User: How can a small helical protein grip a surface where greasy methionine and leucine side chains lie among histidines and charged loops? The target is the copper chaperone PCu(A)C from Rheinheimera, possibly one domain of it, and the minibinder has 69 residues.

Target: MRRFIFITAFVASFQSMATDIEIINATVRQPLPERTVSAGYFSIINTSSQAANLVAASSPWFEKVELHQHSYVDGMMRMEHVDGIVVAPNQTVHLQPGGLHLMLFTPKQPLQLDQRVPIELVFENGQKISVAAVVTKIPKQ

Starting binder: DEEEAIEKLAEEFVEALKDYVDVTKEEMVEFLNKNTGFVKQMIENSKSGKKQEYDFWFLMLAEKYLAQQ

The predicted pose of the binder on its target:
């Protein structure tokens, strides 16, 4: 009976506000020649008992960063700006090709493979998380 | 017309991807014909001067192509 431990672990999860969100596998695609738009991907892990809502992203290396998803409407792909990405308690959301992503506009400097792009993520509750996204080629094979 | 737009787009992709993959224009045309939802959106973006949206879909379609290689 009882596991007094469950109550303690749950309280600890509540008290870890700034570290309850983990960002992993952050990448940014190297822009193709003559193109000025890149895509960013990562996973958001929410280990807290409260929902998190990612509402903004920015990088000093880009003119603008937006949250986006794809849709297919009337036989055409559409680009949809999203106002937020909600991550439920104890859930993980993936930003990945074909789904949710960062759209990164107009790099202020050339991007080299394996560089680490500083990205700031802003959550609705005011929490800010800085990540270093690795510049990659588009995967092939 | 759409066929001409696909030919021109295929030429752009072959050039943009030359350091990634050795693809012919004919092979790229075949791929684009299987992805008309992207192509139609890119044609619309080009006609309306929406270059950033065009460049985004260019990247997404390139990513889709390379993932199949």
């Amino acid at each position: 009976m009882r596991r007094f431990i469950f109550i303690t672990a749950f309280v600890a999860s509540f008290q870890s506000m700034a570290t309850d969100i983990e960002i992993i596998n952050a990448t940014v695609r190297q822009p193709l020649p003559e193109r000025t738009v890149s895509a960013g991907y990562f996973s958001i892990i929410n280990t807290s008992s409260q929902a998190a809502n990612l509402v903004a992203a920015s990088s000093p290396w880009f003119e603008k960063v937006e949250l986006h998803q794809h849709s297919y409407v009337d036989g055409m792909m559409r680009m949809e700006h999203v106002d937020g990405i909600v991550v439920a308690p104890n859930q993980t959301v993936h930003l990945q090709p074909g789904g949710l992503h960062l759209m990164l506009f107009t790099p202020k400097q050339p991007l080299q493979l394996d560089q680490r792009v500083p990205i700031e993520l802003v959550f609705e509750n005011g929490q800010k998380i800085s990540v270093a996204a690795v510049v990659t080629k588009i995967p092939k094979q | 017309d759409e066929e001409e737009a696909i030919e021109k787009l295929a030429e752009e992709f072959v050039e943009a991807l030359k350091d990634y993959v050795d693809v012919t224009k004919e092979e790229m045309v075949e791929f684009l014909n299987k992805n008309t939802g992207f192509v139609k959106q890119m044609i619309e973006n080009s006609k309306s001067g929406k270059k950033q949206e065009y460049d985004f879909w260019f990247l997404m379609l390139a990513e889709k192509y390379l993932a199949q290689q």

Expert: It has to cover nonpolar patches while finding partners for any polar groups it buries. The starting binder lays helix 4 across the site, flanked by helices 1 and 3. All structures and binding effects here come from a prediction model, not from laboratory tests. Each mutant is made from the working design and compared with it.

User: Does the binder attach better after p.Phe58Trp?

Expert: No, it is predicted to attach far less well. On helix 4, Phe58 rests against the target's Leu32 and Arg35, whereas tryptophan keeps only Arg35. The larger ring may fit this loop poorly.

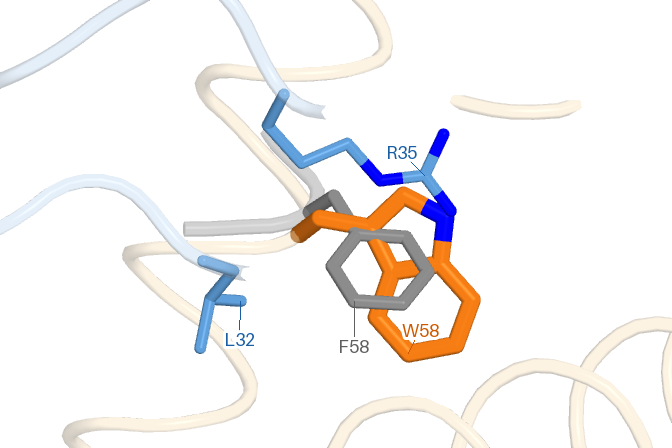
The p.Phe58Trp swap beside target Leu32 and Arg35, with the old side chain gray, the new one orange and target residues blue. Dashes in these pictures mark polar contacts in a single prediction; the discussion ignores those that don't recur across predictions.

User: Would p.Glu63Tyr make binding worse or better?

Expert: Far worse, in the prediction. Glu63, on helix 4, forms a salt bridge with target Arg29, hydrogen-bonds to Tyr41 and touches Ile138. The mutant has no reliable placement, so its contacts are unknown, but losing the carboxylate is a plausible cause.

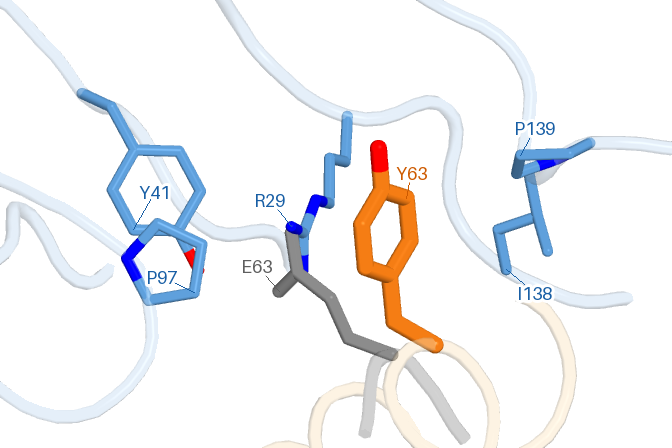
The p.Glu63Tyr swap with target Arg29, Tyr41 and Ile138.

User: Tighter or looser after p.Gln41Met?

Expert: Neither, really, as modelled, so glutamine stays. Gln41 on helix 3 leans on target Met77, while methionine only grazes Met76 and Met77, apparently burying little. Target Arg35 also trades its salt bridge from binder Asp55 to Glu12.

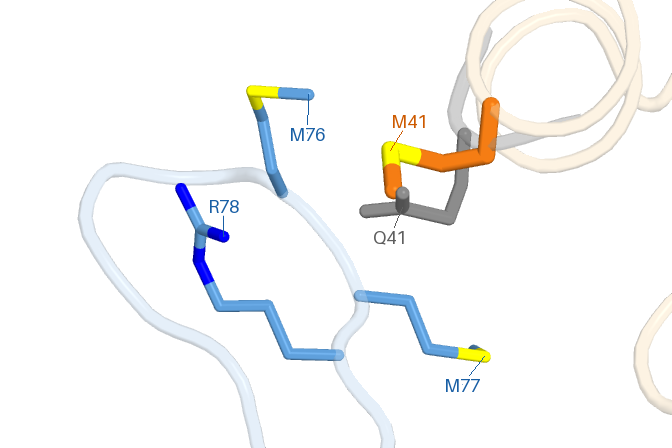
The p.Gln41Met swap with target Met76, Met77 and Arg78.

User: Does p.Phe58Asp improve attachment?

Expert: No, predicted attachment is much weaker. The ring covering target Leu32 and Arg35 is gone, and the model cannot settle on a bound arrangement. Although arginine is nearby, a short, charged side chain probably makes a poor neighbour for leucine.

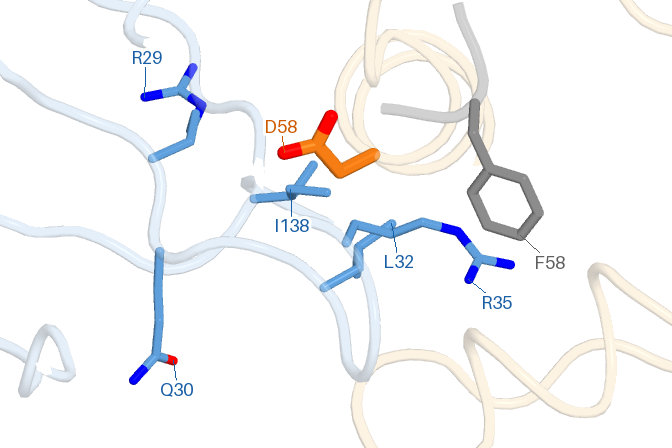
The p.Phe58Asp swap laid onto the earlier design's pose, near target Leu32 and Arg35.

User: Would binding be worse or better with p.Phe56Met?

Expert: Better, by prediction, and this becomes the working design. Phe56 on helix 4 contacts target Val37, Met79, His101 and Met103. Methionine gives up His101, keeps the others and reaches His68 and Phe105. A flexible chain may follow this uneven patch more closely than a rigid ring, though neighbouring contacts shift too: target Met79, for instance, now meets binder Met60 instead of Glu53.

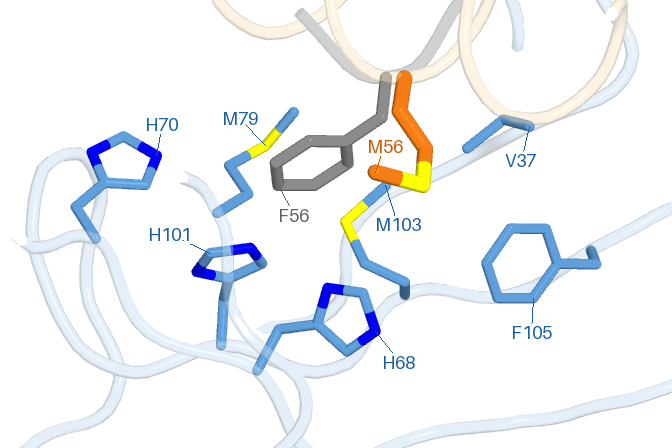
The p.Phe56Met swap among target Val37, His68, Met79, Met103 and Phe105.

User: Tighter or looser with p.Ala62Lys and p.Glu63Phe together?

Expert: Much looser, the model suggests. On helix 4, Ala62 only brushes target Leu32 and Ile138, while Glu63 bonds with target Arg29 and Tyr41. No dependable pose emerges afterwards. Phenylalanine cannot replace those polar bonds, but the added lysine may share the blame.

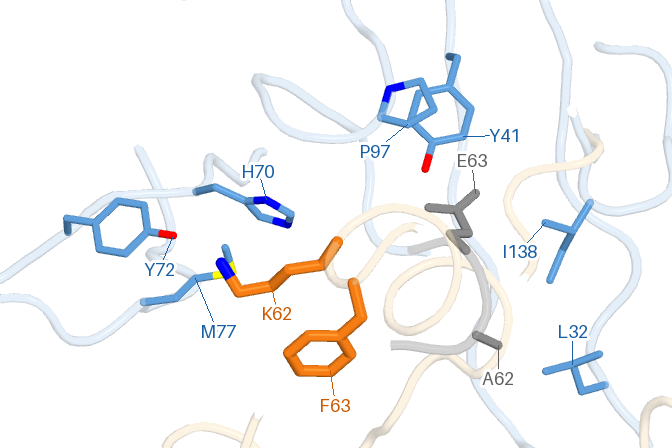
The p.Ala62Lys and p.Glu63Phe swaps laid onto the earlier design's pose, near target Leu32, Tyr41 and Ile138.

User: Does the binder hold on better after p.Leu17Ile?

Expert: No, it is expected to hold about as before, and leucine stays. Leu17 on helix 1 sits against target Leu32, which isoleucine scarcely reaches. Binder Asp55 regains its salt bridge with target Arg35, perhaps compensating.

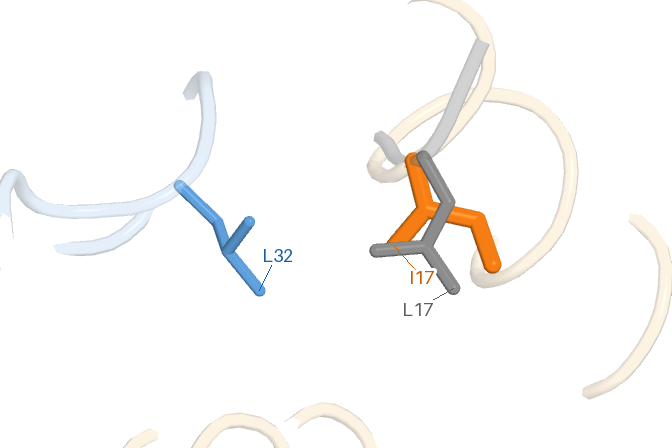
The p.Leu17Ile swap beside target Leu32.

User: Would p.Met56Glu with p.Glu63Lys be worse or better?

Expert: Far worse, as computed, with no trustworthy pose. One swap puts a charge where methionine meets target Val37, Met103 and Phe105; the other turns the partner of target Arg29 positive. Either could be responsible.

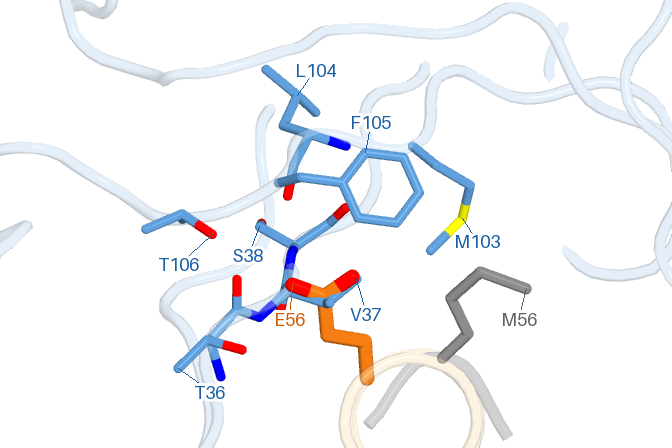
The p.Met56Glu swap laid onto the earlier design's pose, near target Val37, Met103 and Phe105.

User: Tighter or looser after p.Leu17Arg?

Expert: Much looser, in the model. Arginine still touches target Leu32, but nearby binder Tyr20 loses its packing and hydrogen bond with target Ile138. The long, charged side chain may disturb how helix 1 sits.

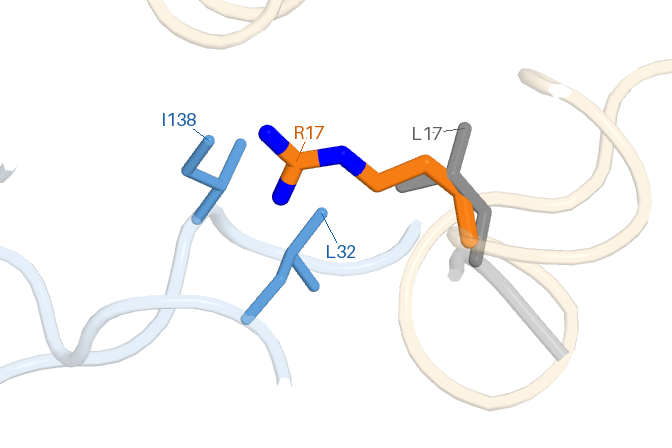
The p.Leu17Arg swap with target Leu32 and Ile138.

User: Is attachment better after p.Tyr20Val?

Expert: No, it is predicted to be far poorer. Tyr20 spans target Leu32, Lys137 and Ile138 and hydrogen-bonds to the Ile138 backbone. Valine retains only the bond from its own backbone to target Lys140, and seems too short to bridge these loops. Binder Leu66 also loses hold of target Lys140 and Gln141.

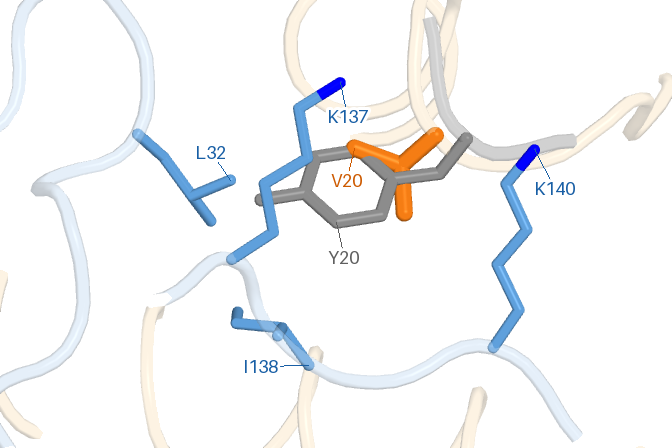
The p.Tyr20Val swap with target Leu32, Lys137, Ile138 and Lys140.

User: Would p.Phe38Val plus p.Phe58Gln make binding worse or better?

Expert: Neither, according to the prediction, so the pair is not kept. At position 38 on helix 3, valine touches target Met77 as phenylalanine does. Gln58 exchanges packing against target Leu32 and Arg35 for a hydrogen bond to Arg35, which may offset the missing ring.

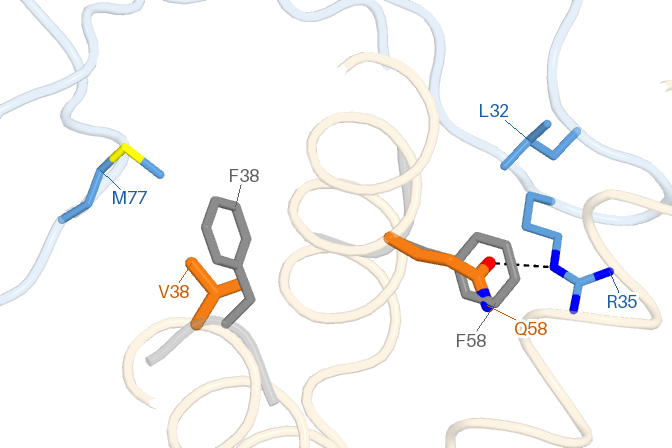
The p.Phe38Val and p.Phe58Gln swaps with target Leu32, Arg35 and Met77.

User: Tighter or looser with p.Phe58Asn and p.Met60Glu?

Expert: Far looser, as modelled. Asn58 keeps target Arg35 but loses Leu32. On helix 4, Met60 lies against target His70 and Met79; glutamate keeps Met79, drops His70 and hydrogen-bonds to His101. Burying its charge may cost more than that bond repays, but neither swap is tested alone.

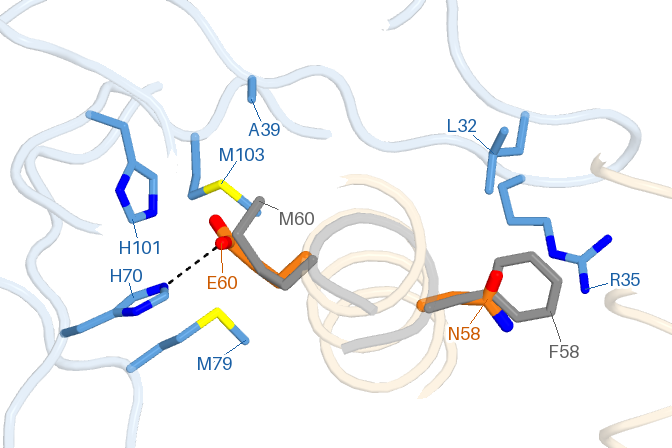
The p.Phe58Asn and p.Met60Glu swaps with target Leu32, Arg35, His70, Met79 and His101.

User: Does p.Asp55Arg help the binder attach?

Expert: No, computed attachment is far weaker. Asp55 on helix 4 nestles against target Arg35 and Val37 and hydrogen-bonds to Thr36, including its backbone. The arginine mutant cannot be placed with confidence. Extra bulk and repulsion from target Arg35 are likely reasons.

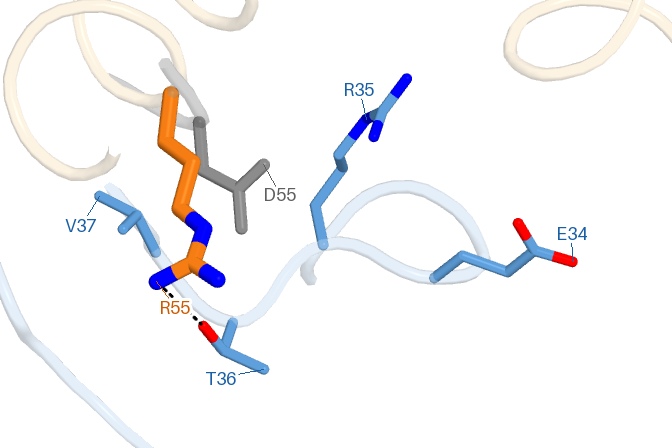
The p.Asp55Arg swap with target Arg35, Thr36 and Val37.

User: Would p.Phe58Trp combined with p.Ala67Leu be worse or better?

Expert: Much worse, by prediction. Here tryptophan keeps both target Leu32 and Arg35. Near the end of helix 4, Ala67 skims target Pro139 and Gln141, while leucine settles against Pro97 and Pro139. However, binder Tyr20 loses its hydrogen bonds to target Ile138 and Lys140, and binder Leu17 leaves target Leu32. Added bulk may displace helix 1.

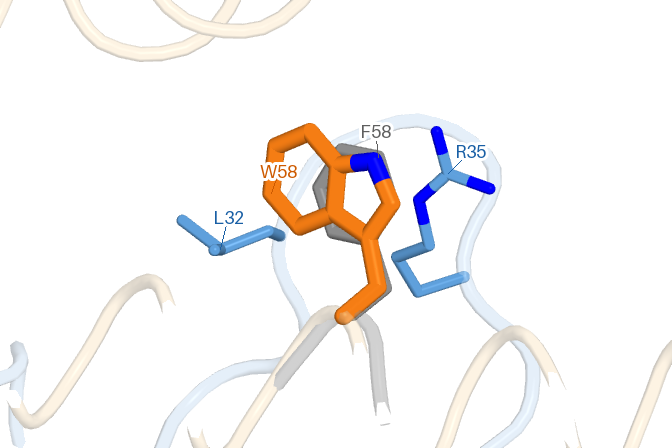
The p.Phe58Trp swap with target Leu32 and Arg35.

User: Tighter or looser after p.Leu59Gln?

Expert: Neither, really, in the prediction, so leucine remains. Leu59 on helix 4 presses on target Val37, Ser38, Ala39 and Ile138, whereas glutamine makes only glancing contacts. Binder Asp55 regains its salt bridge with target Arg35, but the contacts do not clearly explain this tolerance.

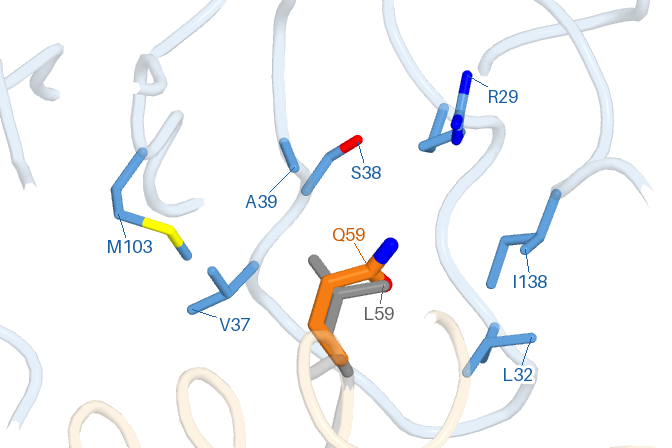
The p.Leu59Gln swap with target Val37, Ser38, Ala39 and Ile138.

User: Does the binder attach better with p.Phe38Tyr and p.Met60Phe?

Expert: Yes, it is predicted to attach better, and both swaps enter the working design. Tyr38 keeps target Met77, adds Met76 and hydrogen-bonds to the Met77 backbone. Phe60 keeps target His70 and Met79 and also reaches Met77. Binder Asp55 pairs with target Arg35 again, while binder Trp57 and Leu59 shed some packing. Fuller coverage of the target's methionines may explain the gain, though neither swap can be credited alone.

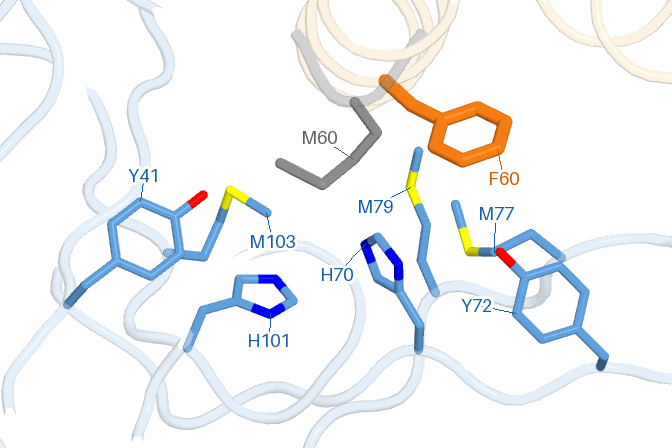
The p.Met60Phe swap with target His70, Met77 and Met79.

User: Which design comes out best overall?

Expert: The one carrying p.Phe38Tyr, p.Phe56Met and p.Met60Phe. It is predicted to bind far better than the start, with a confidently modelled interface.

Final binder: DEEEAIEKLAEEFVEALKDYVDVTKEEMVEFLNKNTGYVKQMIENSKSGKKQEYDMWFLFLAEKYLAQQ

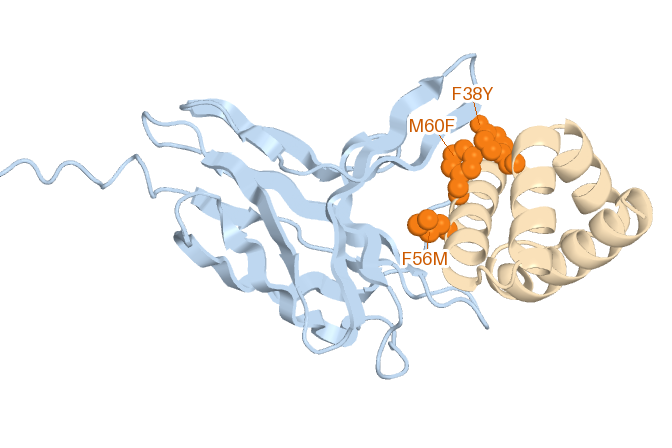
The whole final complex, with the target pale blue, the binder pale orange and side chains that differ from the start as orange spheres.

User: What does this target want from a binder?

Expert: The predictions favor a nonpolar centre on helix 4: flexible Met56 against target Val37, Met103 and Phe105, with aromatic Trp57 and Phe60 over target Met77 and Met79. On the flanks they favor tyrosines that both pack and bond to backbone, Tyr20 at target Ile138 and Tyr38 at target Met77, although Tyr38 and Phe60 are supported only as a pair. They also favor keeping the acids, Asp55 by target Arg35 and Thr36, and Glu63 by target Arg29 and Tyr41.

Binder position 58 suits phenylalanine, with glutamine tolerated alongside Val38. Ile17, Met41 and Gln59 each make little predicted difference. The swaps to avoid in the binder are arginine at 17 or 55, valine at 20, tryptophan or aspartate at 58, and loss of the acid at 63. Glutamate at 56 or 60 also looks unfavorable, though that evidence comes only from combined swaps.